# Designing a minibinder against a DUF493 domain-containing protein

A tyrosine on one target helix, together with a phenylalanine on another, gave this site its aromatic character. The target was a DUF493 domain-containing protein from Candidatus Bipolaricaulota, possibly a single domain of it.

Target sequence: MASRFAPLDRLPRPRDAITAWVETDPEAVHFLDAVFSAGPGLANVRREYRDEGTRQWFKVFIAPQSVDEALRTLRSAARYVRIGEVQIEP

Starting 88-residue binder: PSERERMRARIIKIAKKLSQNPREKQYSKSISMEEFLDKLDDALAKIEGELTFKTVESILKRPEFLEYFKGMKLAYKFLLPALPILLD

Computed backbone of the complex, before any changes:
Amino acid sequence: MASRFAPLDRLPRPRDAITAWVETDPEAVHFLDAVFSAGPGLANVRREYRDEGTRQWFKVFIAPQSVDEALRTLRSAARYVRIGEVQIEP
Amino acid sequence: PSERERMRARIIKIAKKLSQNPREKQYSKSISMEEFLDKLDDALAKIEGELTFKTVESILKRPEFLEYFKGMKLAYKFLLPALPILLD
Repeated sequence: MASRFAPLDRLPRPRDAITAWVETDPEAVHFLDAVFSAGPGLANVRREYRDEGTRQWFKVFIAPQSVDEALRTLRSAARYVRIGEVQIEP
Repeated sequence: PSERERMRARIIKIAKKLSQNPREKQYSKSISMEEFLDKLDDALAKIEGELTFKTVESILKRPEFLEYFKGMKLAYKFLLPALPILLD
């Protein structure tokens, strides 16, 4: 998924976590947090969010080796909660 | 730990996370969250065979667990849907 992030960081994160922003509703965030927390450490939902009026984004850290599995988990979760765009930060 | 023990722990962790949701409005409960989680853990430990969606669902439909869930709308709404994602 391509994104149009402003030029942000010139250096990768020291611990190599991949940052994703997930467009969803605040109620659904609790579902996602519970699913990821109970799983094998693929990702974790952070407190950071962005409010763009009608669209809300929540930060998720994804283990670098687990991006595909985390995205599959999000696709599975989309069957039960609204998930819009998912944007991976470079 | 065994696969069964790992799966049981995952189910308990989801139940706890959903029960701790600050948006949960608690109207009436017969037992505390800790007592509920202990009872659920014990019931899951006693299941013979695999921890499947059906076996866990049957436990969650027992009167003692349903009464707890009726006071926690979001936890009730999301716990069962989370199981297919975790149990594959």

The binder's first helix lay along target residues D33 to A38, while its fifth faced F31 and the tyrosine, Y80. All structures and outcomes here were computed, not measured. Each step was made on the current lead and compared with it, and changes carried forward only where stated. Changed residues always belong to the binder, and their contact partners to the target.

Step 1. K77Y, P81K, A82D and L86Q replaced a salt bridge to E27, packing against Y80, a light touch on F31 and V35, and packing against A38, respectively. The variant underperformed in silico and had no reliable pose. New charges beside hydrophobic target residues may have been responsible.

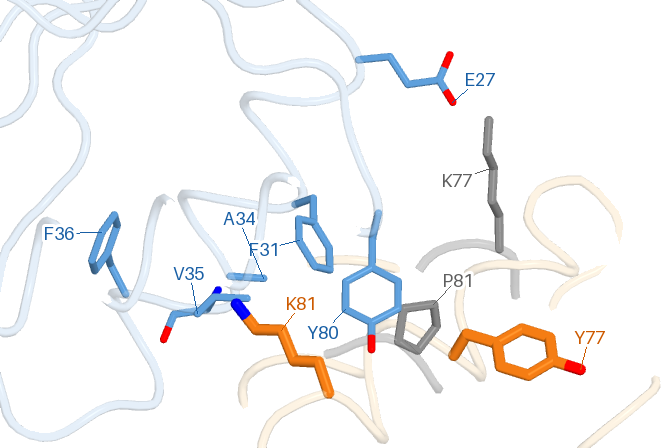
P81K and K77Y overlaid on the earlier pose near target E27, F31 and Y80, with old side chains gray, new ones orange and target residues blue. Each close-up shows one of several predicted models, with close polar atoms joined by dashes; the text follows the consensus of the predictions, so the two can differ.

Step 2. K13E, R62K and P81H came together. K13 had hydrogen-bonded to the S37 backbone, P81 had touched Y80, and R62 had lacked a steady partner. Predicted binding rose sharply, making this the current lead. E13 rested against A38, and H81 reached both F31 and Y80. Spanning the two rings plausibly helped, though no change was isolated.

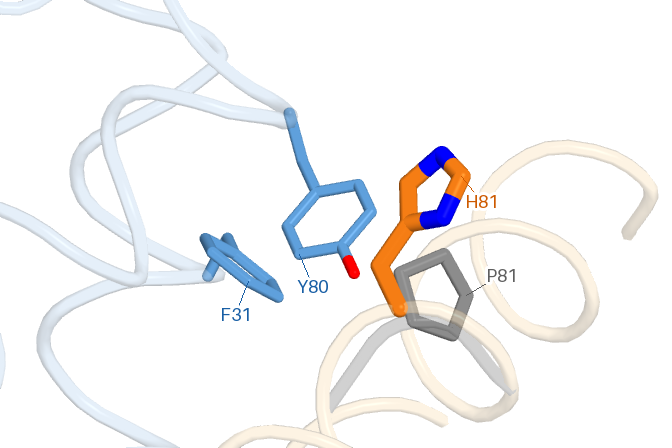
P81H beside target F31 and Y80.

Step 3. L18I, Q20N and I85G altered a leucine against A34, a glutamine grazing H30, and an isoleucine nestled among F31, S76, A77 and Y80. The design underperformed badly in silico and could not be placed confidently. Glycine, lacking a side chain, probably left that hydrophobic patch uncovered.

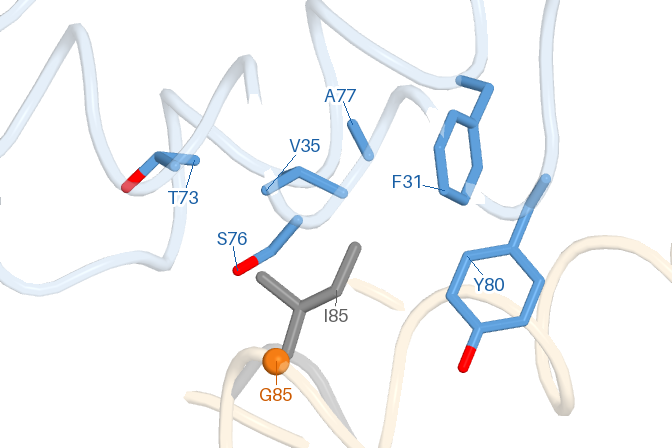
I85G overlaid on the earlier pose near target F31, A77 and Y80.

Step 4. R10Y, E13L and I85F replaced two residues touching A38 and that same isoleucine. Together they were predicted to diminish binding greatly. Y10 lacked arginine's hydrogen bond to the A38 backbone, L13 met S37, and F85 reached V35 and T73 but lost F31. The larger ring may have fitted poorly.

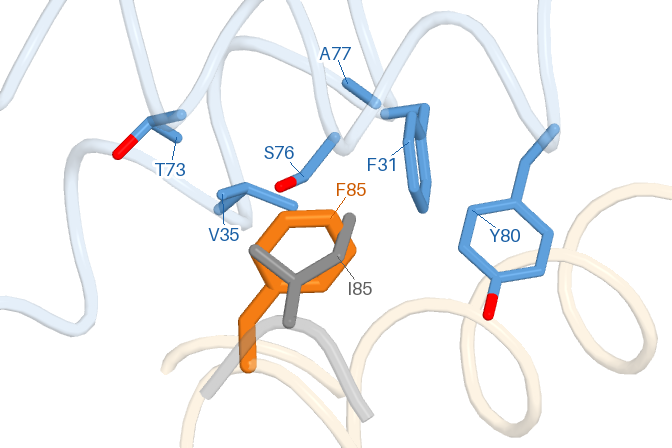
I85F among target F31, V35, T73 and Y80.

Step 5. H81Y, A82R, I85R and L86W enlarged the two residues spanning F31 and Y80 and two that only brushed the target. This variant fell far behind in silico, with no dependable pose. Crowding and buried charge were likely causes.

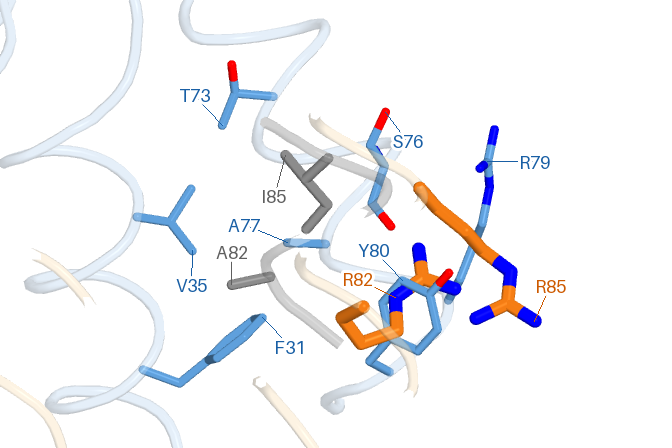
I85R and A82R overlaid on the earlier pose near target F31, V35 and Y80.

Step 6. L18M alone changed the leucine resting on A34, and it was predicted to diminish binding. M18 kept A34 and added F31, while binder R10 lost P40. The extra reach brought no net benefit, perhaps because flexible methionine fitted less snugly.

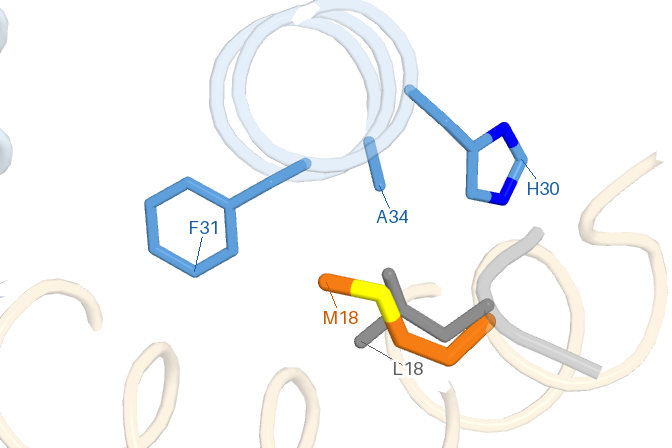
L18M beside target H30, F31 and A34.

Step 7. R10K, L37I, F78N and P84E followed. R10 had contacted A38 and P40, F78 had met F31, P84 had grazed Y80, and L37 had lacked a steady partner. The combination outperformed the current lead in silico and replaced it. K10 kept A38, N78 kept F31, and E84 hydrogen-bonded to Y80. That new bond may have contributed, since tyrosine offers a polar hydroxyl as well as a ring.

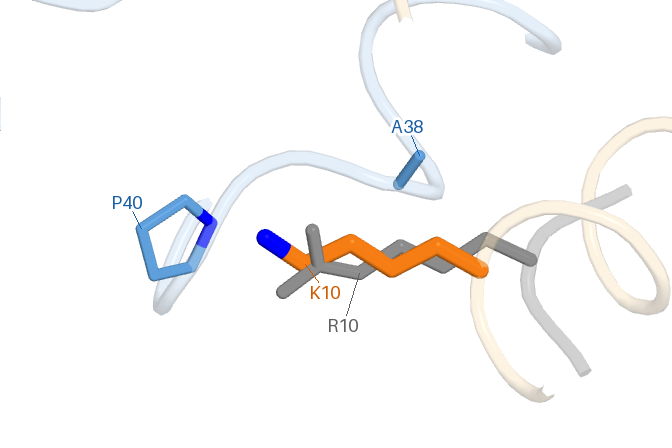
R10K beside target A38 and P40.

Step 8. K17Y replaced a lysine that formed a salt bridge with D33, made a backbone hydrogen bond with H30, and lay against A34 and S37. Predicted binding dropped steeply. Y17 hydrogen-bonded to D33 and touched H30 and A34, but the pose shifted. A neutral hydrogen bond apparently could not replace the charge pair.

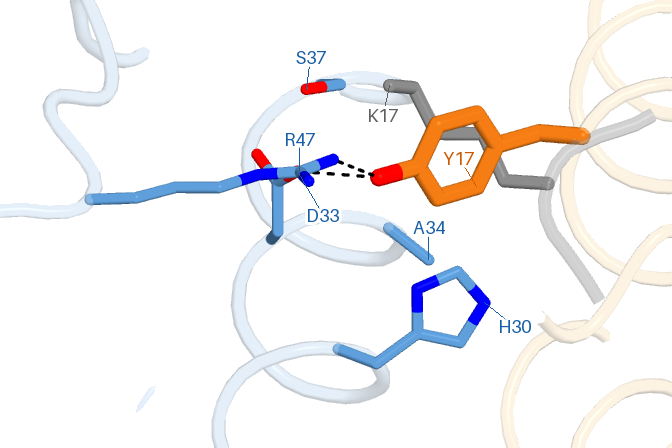
K17Y near target H30, D33 and A34.

Step 9. K17S shortened the same partner of D33. It too underperformed heavily in silico. S17 retained only the backbone hydrogen bond with H30. With both a large and a small neutral residue faring poorly, lysine's charge and reach seemed important.

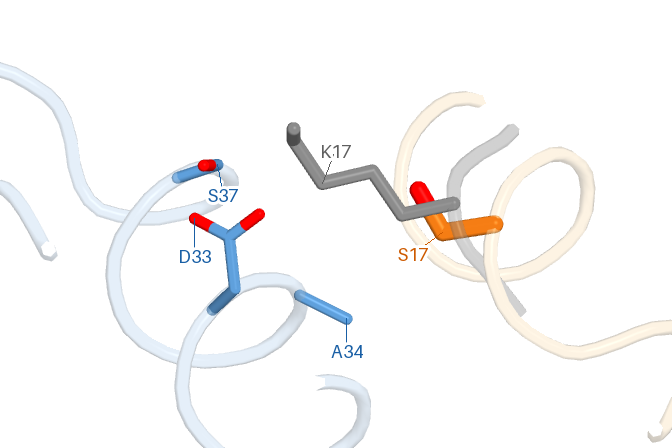
K17S near target D33, A34 and S37.

Step 10. K10L, I14L, K17F and E84P changed two contacts with A38, the bridge to D33 and the bond to Y80. The set was predicted to diminish binding severely, and no trustworthy pose emerged. Losing the lysine at 17 could have sufficed, judging from the single changes there.

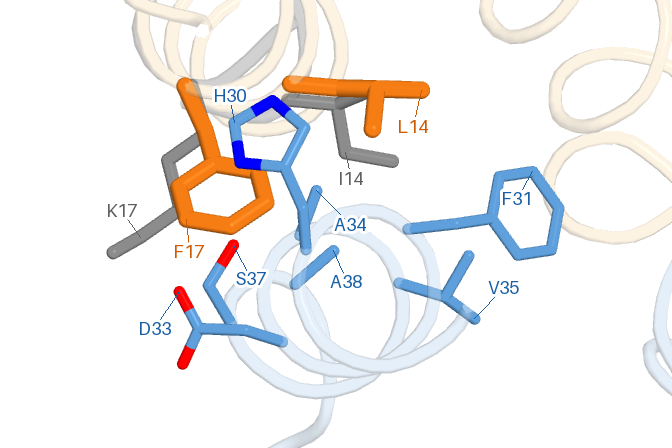
K17F and I14L overlaid on the earlier pose near target D33, A34 and A38.

Step 11. H81M exchanged the histidine lying against F31 and Y80. The variant underperformed in silico. M81 touched the same two residues, so the contacts did not explain the difference, although a flat ring may suit these aromatic neighbors better.

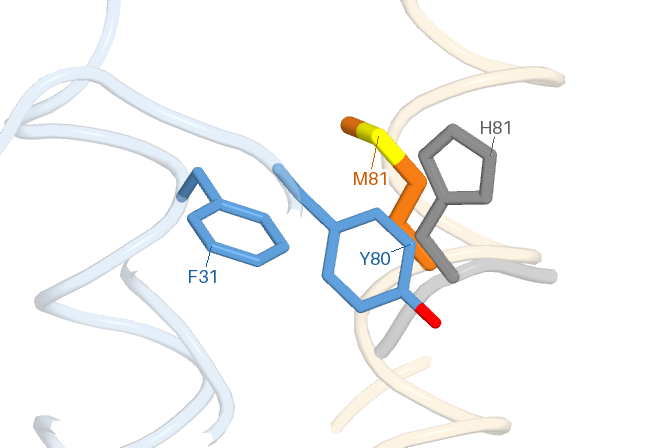
H81M beside target F31 and Y80.

Step 12. K10R, A82R and E84S altered residues contacting A38, F31 and Y80, respectively. Computed binding was far weaker, and the pose was uncertain. Arginine at 10 had been present in earlier leads, so suspicion fell on the bulky charge beside F31 and the removal of the glutamate.

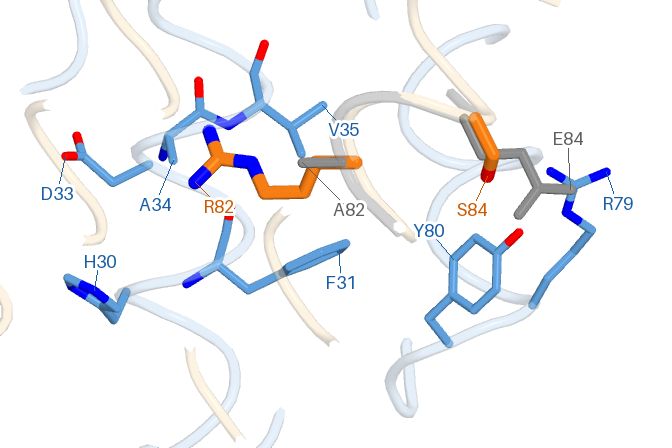
A82R and E84S overlaid on the earlier pose near target F31, R79 and Y80.

Step 13. A15I enlarged a first-helix alanine that had no lasting contact with the target. It was predicted to boost binding and joined the current lead. I15 had no steady partner either, but K10 gained a hydrogen bond to the A38 backbone, E13 reached A38, and N21 met H30 as other contacts with H30 lapsed. The effect was presumably indirect, perhaps through the seating of the helix.

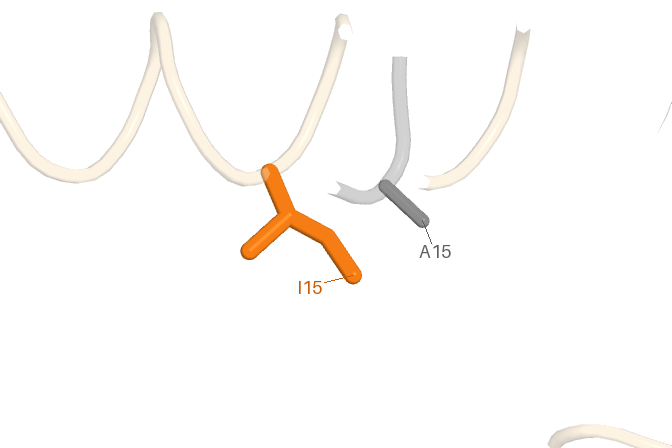
A15I with the old binder overlaid on the new pose and no target residue close enough to draw.

Step 14. K10A, E13Y, E84K and D88N changed two residues against A38, a glutamate now paired with R79 as well as Y80, and an aspartate skimming R79. The design underperformed by a wide margin in silico, without a credible pose. Repulsion from R79 and lost contact with A38 were both plausible causes.

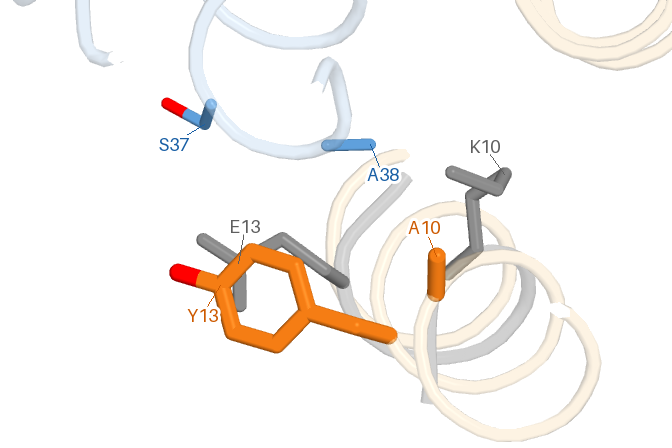
E13Y and K10A overlaid on the earlier pose near target S37 and A38.

Step 15. E13K, Q20E, N78Y and E84K were combined. E13 had touched S37 and A38, Q20 had grazed H30 and D33, N78 had met F31, and E84 had held R79 and Y80. Predicted binding diminished. K13 bonded to the S37 backbone and Y78 added V81, but E20 had no steady partner and K84 merely leaned on Y80. Losing the polar links at 84 may have outweighed the gains.

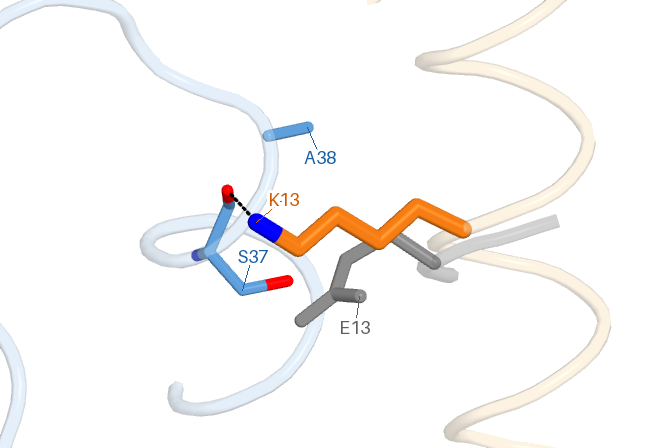
E13K beside target S37 and A38.

Step 16. A9I, S58N and Y68F changed residues in the first, third and fourth helices, none in steady contact with the target. The variant roughly matched the current lead in silico and was not kept. The new side chains also stayed off the interface, which probably explained the tie.

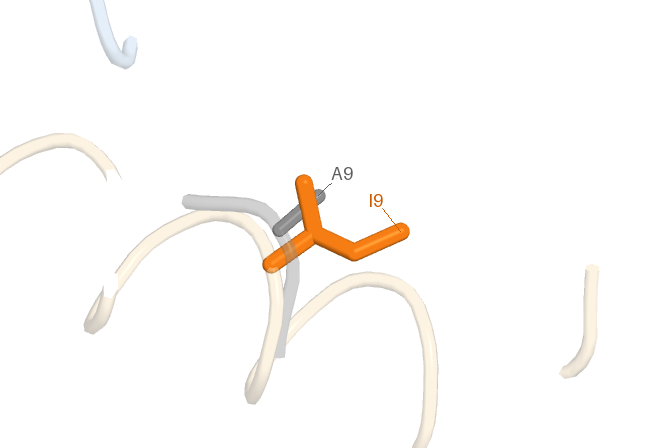
A9I, with no target residue close enough to draw.

Step 17. L18V, N21Q and E84I replaced packing against A34, packing against H30, and the links to R79 and Y80. A large loss of binding was predicted. Q21 kept H30, but V18 scarcely reached A34 and I84 only brushed Y80. Shorter reach and the missing salt bridge may both have mattered.

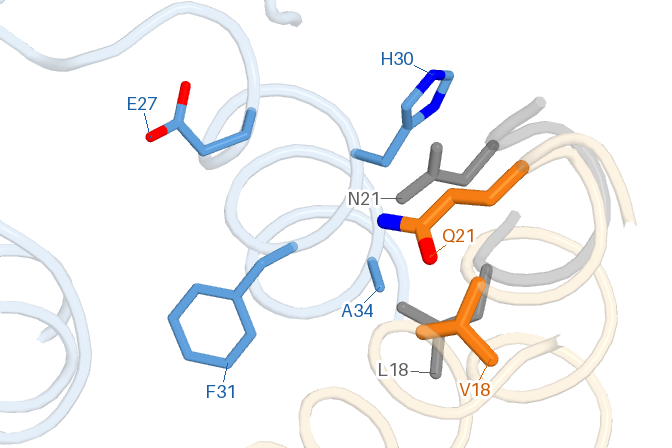
L18V and N21Q near target H30 and A34.

Step 18. R23K, A82I and I85V changed a loop arginine grazing E27, an alanine grazing F31 and V35, and the isoleucine covering the hydrophobic patch. Predicted binding was essentially unchanged, and the current lead stayed. K23 formed a salt bridge with E27 and I82 settled against F31 and V35, while V85 retained only S76 and Y80. Gains and losses may have cancelled.

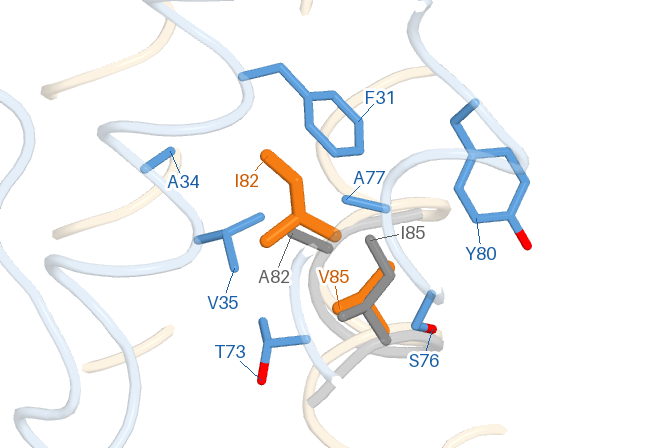
I85V and A82I among target F31, V35, S76 and Y80.

The best design overall came from step 13 and far outperformed the start in silico, with a confidently predicted interface. It carried R10K, K13E, A15I, L37I, R62K, F78N, P81H and P84E.

Final sequence: PSERERMRAKIIEIIKKLSQNPREKQYSKSISMEEFIDKLDDALAKIEGELTFKTVESILKKPEFLEYFKGMKLAYKNLLHALEILLD

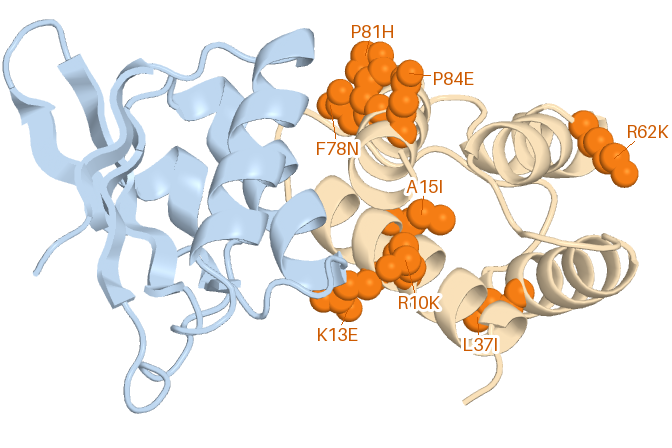
The final complex, with the target pale blue, the binder pale orange and side chains that differ from the start as orange spheres.

The predictions favored a hydrophobic center flanked by matched charges. On the binder's first helix, single changes supported lysine at 17 opposite target D33, leucine at 18 against A34, and isoleucine at 15 away from the interface, while binder K10, E13 and I14 covered A38. On the fifth helix, histidine at 81 suited target F31 and Y80 better than methionine did. Combined changes suggested, less directly, glutamate at 84 for target R79 and Y80, and a branched aliphatic residue at 85 for the patch around F31, V35 and A77. The predictions disfavored neutral replacements at 17, along with combinations that removed the acid at 84, put charge at 82, or placed glycine, phenylalanine or arginine at 85.